# Designing a minibinder against viral A-type inclusion protein

The target is viral A-type inclusion protein from Sphingobacteriaceae.

Target sequence: MKKTALLALLAGILYSCSGNSSQETGADTAQTQDEAKQLFSRVIAVHDEVMTYERMILENRAKLDSIAKLDLPSPVKDSAILLSKNLTVAENAMSDWMHKFEPDYSAKSKGEAIKYLTAEESKIKKVDTLTKNAIRASWEFYTKYKK

Starting binder sequence: SKIKKILKIIEIILKVFSIVKENGLGADRGYSFAYDEAKKYFPDISEEEFKKIFEITKKLFKKIN

Structure prediction before any mutation:
């Protein structure tokens, strides 16, 4: 854990976050450093999971774009276009998250780091859900109309 | 230039290595994140090109640390 000039300013949130029940050690710095590292590891793990969907996004978008060019009723083609757009929206949500995420939290106090990483875990989990939903909807549509 | 591109990618990878090491993680845990970060600057970089630079950078990083 990196030391910052602002460490002392946010101690209250840091102490509230430690109410989980695990055994406590004596060193406040060691406990909060472990918590931030666990949060960071979880954020990276969710990011890595979302990245595994990249191939599925590309494949499903290509399949939907092909269906949109077929001689099919307009509502079916409109659905393929919308689902393809939703895959792009999910891909962009990941890109937007990456643009804003600051992986080097060493300048933050321990309390600020825990607060920040907790919020970022929530955000990347929403990207994960958005991505899974877009893939599932496109797969269900594709299996119905391209068997 | 290609030299400036390679140096920027190395810089990105070294930053990620430092961050993951600070968090008790091995350098390989930074691979996907470093690749995604490099794509911010070079959207067309292939994974093959990035992986070569990553592996060389990892070897250099281990020698220094």
């Amino acid at each position: 854990m990196k030391k910052t000039a602002l460490l002392a300013l946010l101690a209250g949130i840091l102490y509230s976050c430690s109410g989980n029940s695990s055994q406590e050690t004596g060193a406040d710095t060691a406990q909060t450093q472990d918590e931030a590292k666990q949060l960071f590891s979880r954020v990276i793990a969710v990011h890595d999971e979302v990245m595994t969907y990249e191939r599925m996004i590309l494949e499903n978008r290509a399949k939907l774009d092909s269906i949109a060019k077929l001689d099919l009723p307009s509502p079916v083609k409109d659905s393929a276009i919308l689902l393809s757009k939703n895959l792009t929206v999910a891909e962009n949500a990941m890109s937007d998250w990456m643009h804003k995420f600051e992986p080097d939290y060493s300048a933050k106090s321990k309390g600020e780091a825990i607060k920040y990483l907790t919020a970022e875990e929530s955000k990347i989990k929403k990207v994960d859900t958005l991505t899974k939903n877009a893939i599932r909807a496109s797969w269900e549509f594709y299996t119905k109309y391209k068997k | 230039s290609k030299i400036k591109k390679i140096l920027k990618i190395i810089e990105i990878i070294l930053k990620v290595f430092s961050i993951v090491k600070e968090n008790g993680l091995g350098a390989d845990r930074g691979y996907s994140f470093a690749y995604d970060e490099a794509k911010k600057y070079f959207p067309d970089i292939s994974e093959e090109e990035f992986k070569k630079i990553f592996e060389i950078t990892k070897k250099l990083f281990k020698k220094i640390n």

All structures and binding effects described here are computed predictions rather than measurements.

## The binder's second helix and the loop before it

E22P/F33E: a worse predicted binder than the starting design, our initial baseline. The binder's Phe33, on helix 2, sits among target Ile44, His47, Trp97, Met98, Phe101 and Pro103, while its Glu22, on helix 1, only grazes target Lys37. The new design cannot be placed reliably on the target. A charge is probably costly in such a nonpolar pocket, but proline can also distort a helix, and the two effects cannot be separated here.

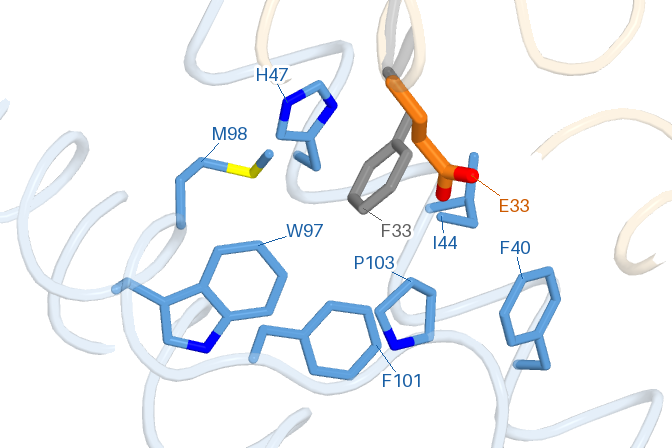
F33E is overlaid on the earlier pose, with the old side chain in gray, the new one in orange and target residues, including Ile44, Trp97 and Phe101, in blue. Throughout, dashed lines are the polar contacts of just the one model drawn; some don't hold up in repeat predictions, and the text doesn't count them.

The binder is next modified through L25V, and its predicted affinity falls. From the binder's loop, Leu25 rests against target Phe40 and Ser41; with valine, no dependable binding mode emerges. Valine is still hydrophobic but is shorter and branches nearer the backbone, so reach or loop shape seems to matter.

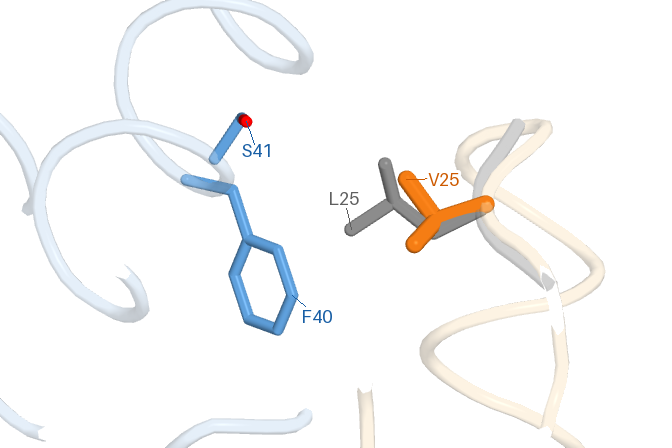
L25V is laid onto the earlier pose beside target Phe40 and Ser41.

Owing to F33G/K40W, the modelled complex weakens, and its arrangement becomes uncertain. Glycine removes the ring that fills the pocket around target Trp97 and Phe101, and tends to loosen a helix. Tryptophan adds bulk where the binder's Lys40 only brushes target Met98 and His99. The emptied pocket is a plausible cause, though neither change is tested alone.

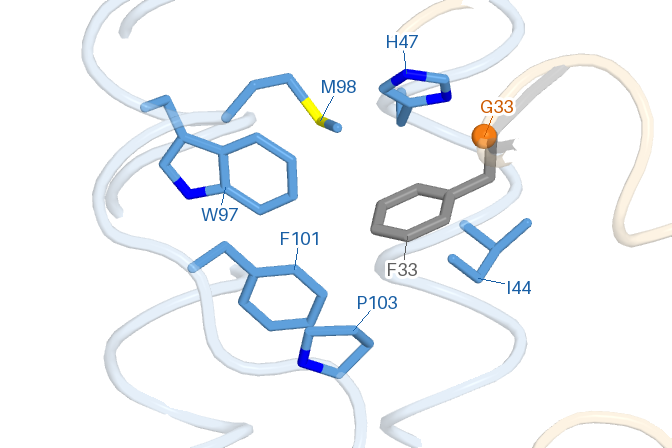
F33G is shown on the earlier pose among target Ile44, His47, Trp97, Met98, Phe101 and Pro103.

## The first helix and target Phe40

N23V/K40G: a worse binder in the prediction. Near the end of helix 1, the binder's Asn23 lies against target Lys37, Phe40 and Tyr105 and hydrogen bonds to the tyrosine. A valine side chain cannot make that bond, and glycine at binder position 40 may destabilize helix 2. Either could explain why the design finds no settled position.

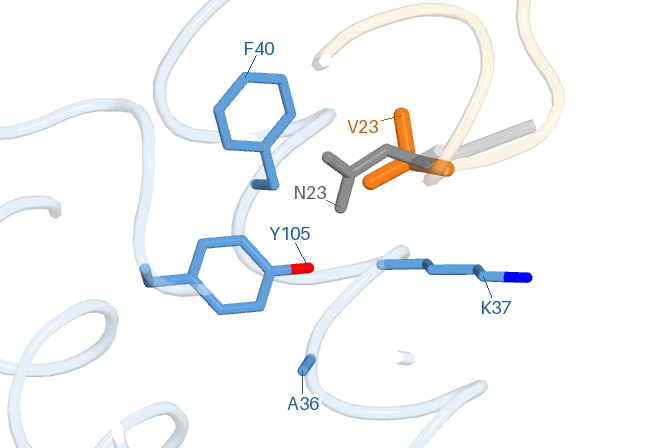
N23V is overlaid on the earlier pose near target Lys37, Phe40 and Tyr105.

Through I19V the binder loses a single carbon, and its computed affinity falls. Its Ile19 contacts target Phe40, Pro103 and Asp104, bridging a helix and a loop of the target. The valine design has no trustworthy pose, which suggests that the starting interface has little packing to spare here.

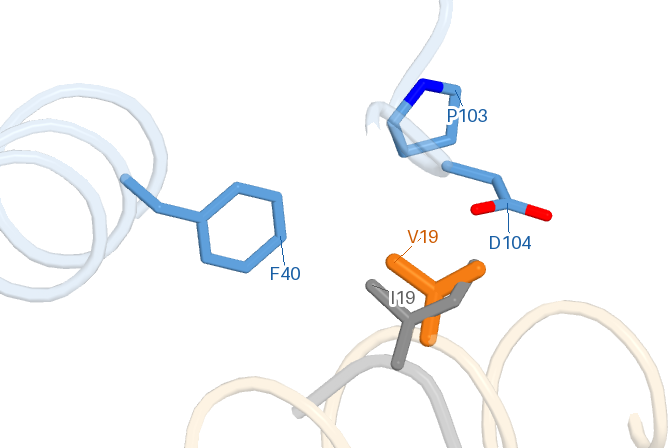
I19V is shown with target Phe40, Pro103 and Asp104.

With I19L/D36T, the complex is predicted to weaken, leaving the new contacts undefined. Leucine keeps the volume of the binder's Ile19 but presents a different shape to target Phe40 and Pro103. On helix 2, threonine replaces Asp36, which hydrogen bonds to target His47 and lies against Met51 and Met98. The loss could arise at either site.

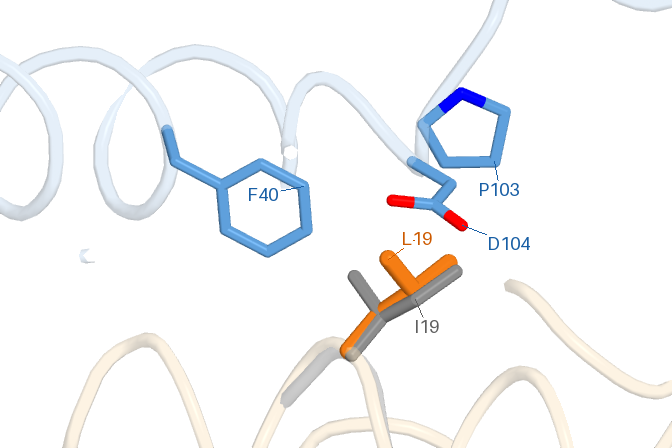
I19L is laid onto the earlier pose next to target Phe40, Pro103 and Asp104.

N23W: weaker expected binding, with no clear placement on the target. Tryptophan is far larger than the binder's Asn23 and is unlikely to reproduce its hydrogen bond to target Tyr105. Together with the earlier valine, this points to a preference for a compact side chain with suitable hydrogen bonding geometry.

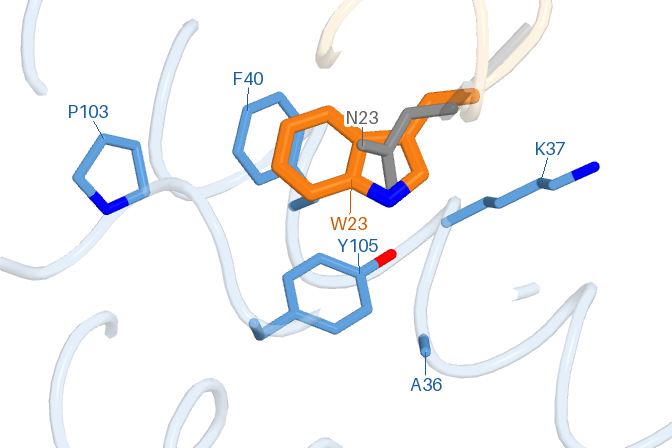
N23W is shown on the earlier pose with target Lys37, Phe40, Pro103 and Tyr105.

When the binder is modified through I19L/D36I, its predicted affinity falls, and the pose is again unresolved. Isoleucine cannot replace the hydrogen bond from binder Asp36 to target His47. However, this design shares I19L with the threonine design, so a poor fit of leucine against target Phe40 and Pro103 could account for both losses. Neither shows that the aspartate is required.

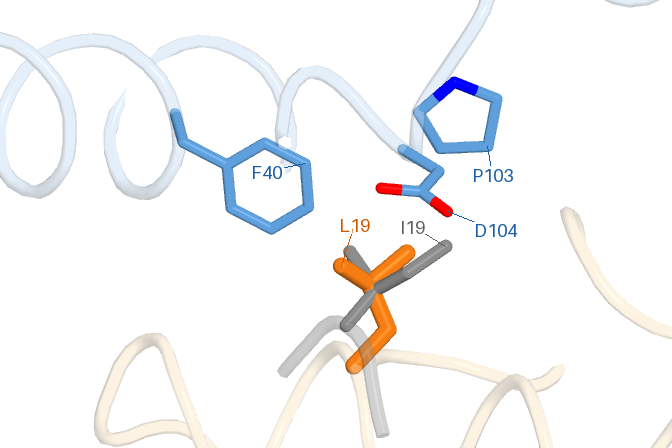
I19L appears beside target Phe40, Pro103 and Asp104.

## The aromatic pocket and its rim

Owing to R29W, the computed complex weakens. The binder's Arg29, on helix 2, makes only glancing contact with target Ser41, Ile44 and Asp48, yet the tryptophan design has no reliable binding mode. A flexible positive side chain may suit the neighborhood of that aspartate better than a rigid ring does. Light contact does not mean that a position is free to vary.

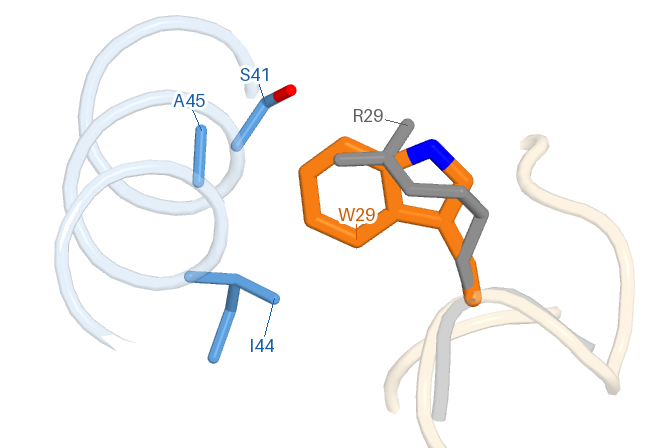
R29W is overlaid on the earlier pose near target Ser41, Ile44 and Ala45.

F33Y: a poorer predicted binder, whose position on the target is uncertain. The only addition is a hydroxyl on the ring that nestles against target Ile44, Trp97, Met98 and Phe101. A buried hydroxyl needs both room and a hydrogen bonding partner, and this pocket may fail to provide one or both.

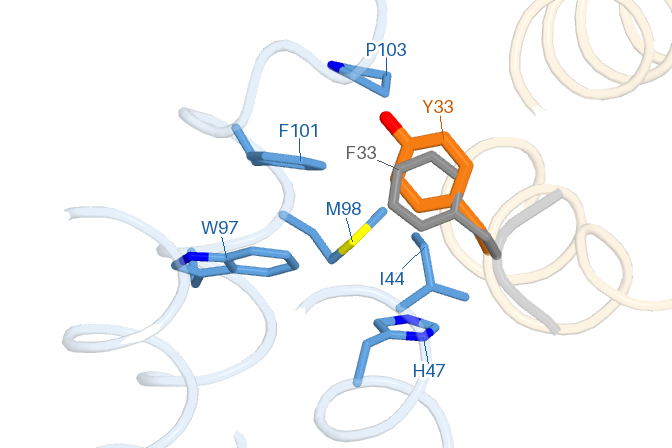
F33Y is laid onto the earlier pose among target Ile44, His47, Trp97, Met98, Phe101 and Pro103.

Modified through E22W/K39H, the binder loses predicted affinity. Both original residues are peripheral: binder Glu22 skims target Lys37, and binder Lys39 skims target Met51 and Glu54. Each change removes a charge near an opposite one, which might matter, but these faint contacts do not explain the result, and the new pose is too uncertain to help.

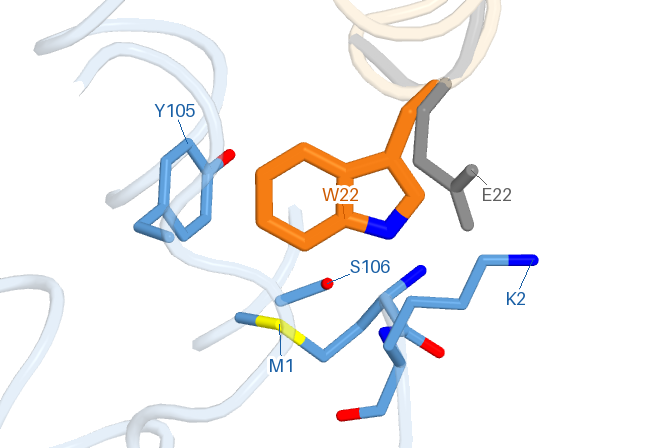
E22W is shown on the earlier pose with target Met1, Lys2, Tyr105 and Ser106.

With E22D/D36F, the modelled complex stays about as strong as before. Binder Asp22 grazes target Lys37 just as glutamate does. Binder Phe36 gives up the hydrogen bond to target His47 but keeps contact with Met51 and Met98. The pose shifts, bringing binder Arg29 against target Ile44 and letting binder Lys40 hydrogen bond to the backbone of target His99. Gains and losses appear to balance, and the starting design remains the baseline.

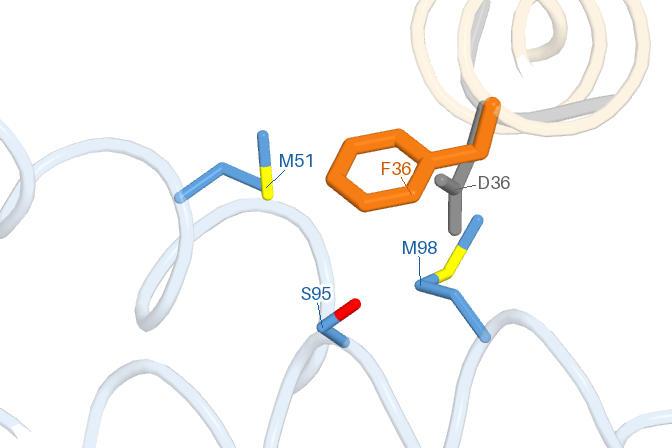
D36F is shown near target Met51, Ser95 and Met98, with the old binder laid onto the new pose.

F17M/D36F: a better predicted binder, and the new baseline. In place of the aspartate's contacts with target His47, Met51 and Met98, binder Phe36 lies against target Ser95 and Met98, and methionine is generally a good partner for an aromatic ring. In the shifted pose, binder Leu25 reaches target Ile44 and binder Lys40 hydrogen bonds to the backbone of target His99.

Binder position 17 has no steady target contact as either phenylalanine or methionine, though it could influence how the binder's helices fit together. Since D36F is neutral with one companion change and favorable with another, the credit belongs to the pair, and both are carried forward.

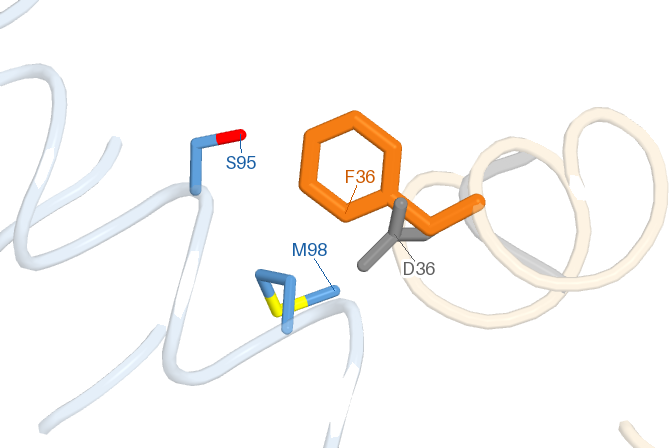
D36F is shown beside target Ser95 and Met98, with the old binder superimposed on the new pose.

## Along the target loop from Phe101 to Tyr105

The binder is now modified through K15N/N23E, and its predicted affinity falls sharply, with no credible pose remaining. In the baseline, binder Asn23 touches target Phe40 and hydrogen bonds to Tyr105, while binder Lys15 sits just within reach of target Asp104. Glutamate brings a longer, charged side chain that lacks the amide's hydrogen bond donor, and K15N removes a potentially helpful positive charge. The result fits a preference for asparagine at position 23 without isolating it.

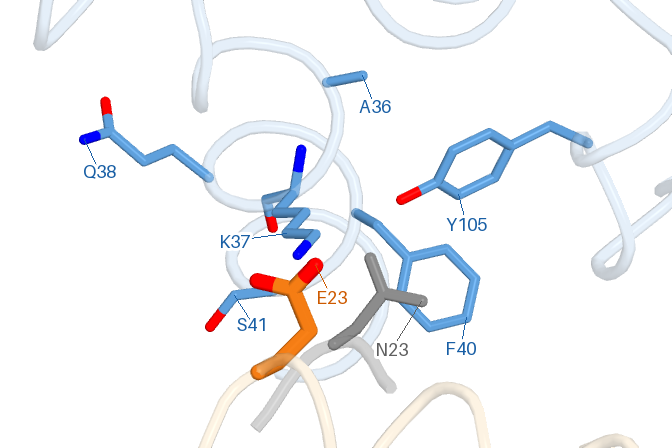
N23E appears with target residues including Lys37, Phe40, Ser41 and Tyr105.

Owing to E22L/F33W, the predicted complex weakens greatly and loses its defined arrangement. The baseline's Glu22 has a backbone hydrogen bond with target Lys37, and its Phe33 fits among target Ile44, His47, Trp97, Met98 and Phe101. Tryptophan is probably too large for a pocket that already disfavors tyrosine, although E22L may contribute.

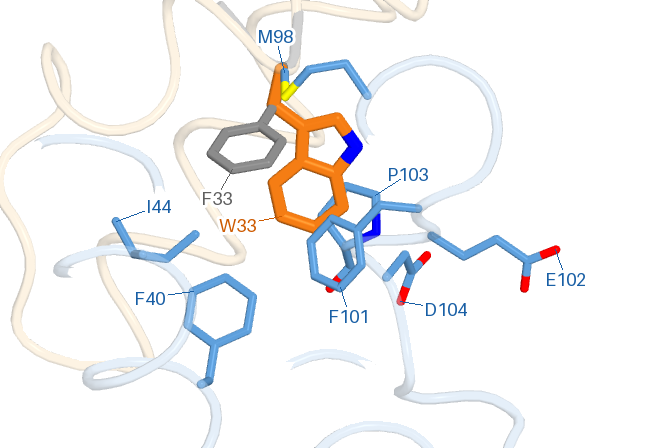
F33W is overlaid on the earlier pose near target Phe40, Ile44, Met98, Phe101 and Pro103.

V16L: better computed binding, and this design becomes the baseline. The binder's Val16 makes no steady contact with the target, whereas Leu16 reaches from helix 1 to target Pro103. Because the change is made alone, the gain can be assigned to it. The likely reason is that the longer side chain covers the nonpolar proline ring, and leucine's greater preference for helices may also help.

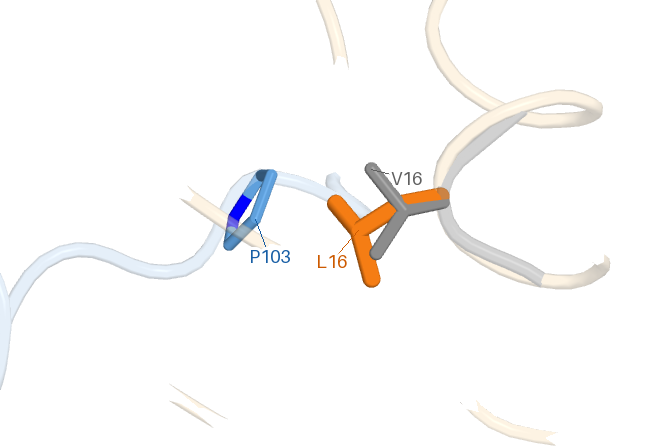
V16L is shown beside target Pro103, with the old binder laid onto the new pose.

## The first and third helices

Through V20F/E22N the binder changes at two nearby sites, and its predicted affinity rises. Binder Val20 touches target Phe40, while Phe20 keeps that contact and extends to target Ile44. Binder Asn22 retains the backbone hydrogen bond with target Lys37. Wider coverage of the hydrophobic patch is a reasonable explanation, but the changes are not tested separately. Both enter the baseline.

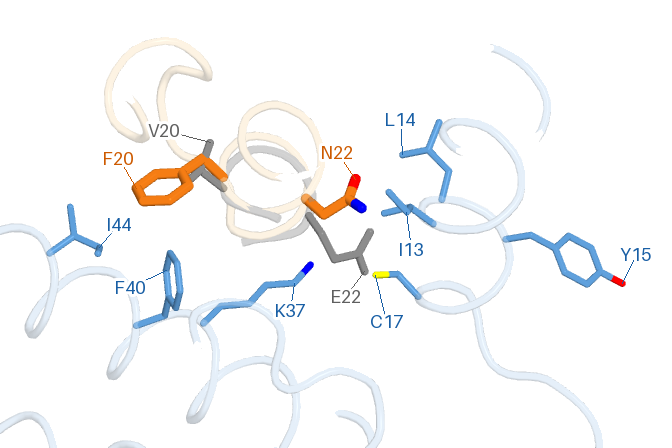
V20F and E22N are shown with target residues including Lys37, Phe40 and Ile44.

After K4E/I64L, the complex is expected to hold about as well as before. Neither binder position 4, on helix 1, nor position 64, on helix 3, has a steady target contact before or after the change. Binder Phe36 loses its contact with target Ser95 at no evident cost. The baseline is kept.

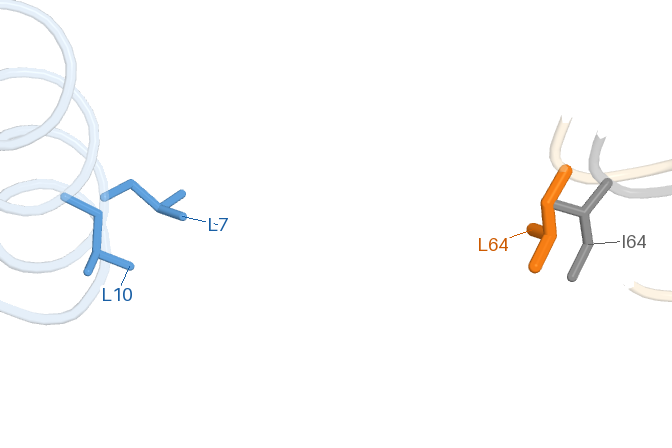
I64L is shown with target Leu7 and Leu10.

I19V/K59E: essentially no change in predicted binding, so neither is carried forward. Binder Val19 keeps the isoleucine's contacts with target Phe40, Pro103 and Asp104, and position 59, on helix 3, has no steady contact either way. Binder Leu7, Glu11 and Leu14 newly meet target Leu6, Ile13 and Leu10, respectively, without a net benefit. Recall that I19V alone is unfavorable in the starting design. The binder's larger Leu16 and Phe20 may now compensate for the smaller side chain, although an effect of K59E cannot be excluded.

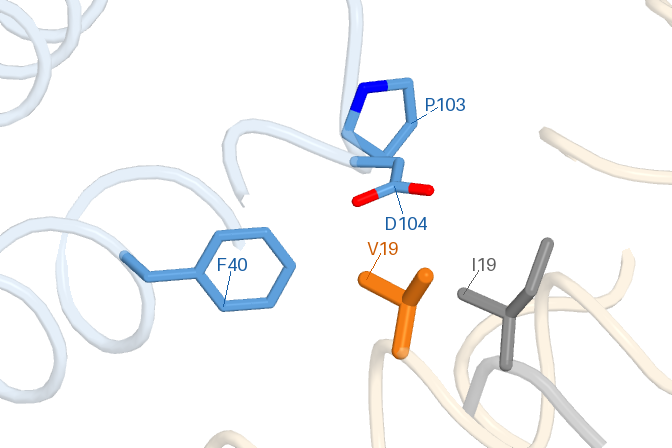
I19V is drawn alongside target Phe40, Pro103 and Asp104.

## The interface as a whole

The best design carries V16L/F17M/V20F/E22N/D36F. It is predicted to bind far better than the starting design, and its interface is modelled with confidence.

Final binder sequence: SKIKKILKIIEIILKLMSIFKNNGLGADRGYSFAYFEAKKYFPDISEEEFKKIFEITKKLFKKIN

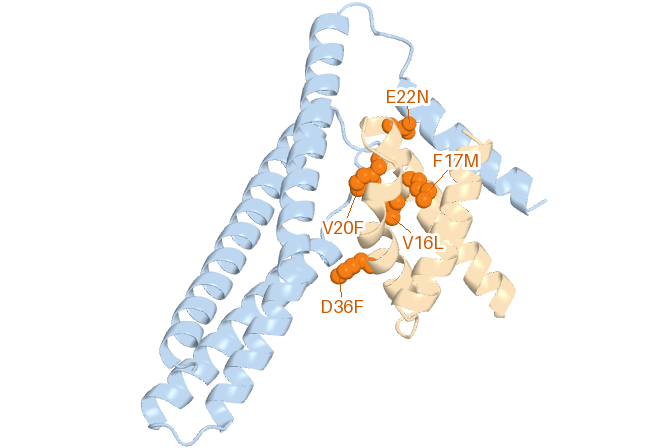
The whole final complex shows the target in pale blue and the binder in pale orange, with side chains that differ from the start as orange spheres.

The predictions favor a binder that covers the target's nonpolar surface with closely fitted side chains. On helix 2, binder Phe33 occupies the pocket formed by target Ile44, His47, Trp97, Met98 and Phe101. Binder Phe36, favored together with Met17, rests on target Ser95, Met98 and His99. On helix 1 and the loop, binder Leu16, Ile19, Phe20 and Leu25 together cover target Pro103, Phe40 and Ile44. Every predicted gain includes a larger hydrophobic side chain next to existing contacts.

Around this core, the predictions favor specific polar partners. The compact amide of binder Asn23 hydrogen bonds to target Tyr105, and binder Asn22 keeps a backbone hydrogen bond with target Lys37. Long, positive side chains line the rim: binder Lys15 and Arg29 form salt bridges with target Asp104 and Asp48, respectively, and binder Lys40 bonds to the backbone of target His99.

The predictions argue against replacing the binder's Phe33, even with tyrosine, against exchanging Asn23 for a bulky, nonpolar or acidic residue, against shortening Leu25, and against tryptophan at position 29, though some of this evidence comes from paired changes. At binder position 19 they make isoleucine the safest choice, with valine tolerated only in a design whose surrounding packing is already more extensive.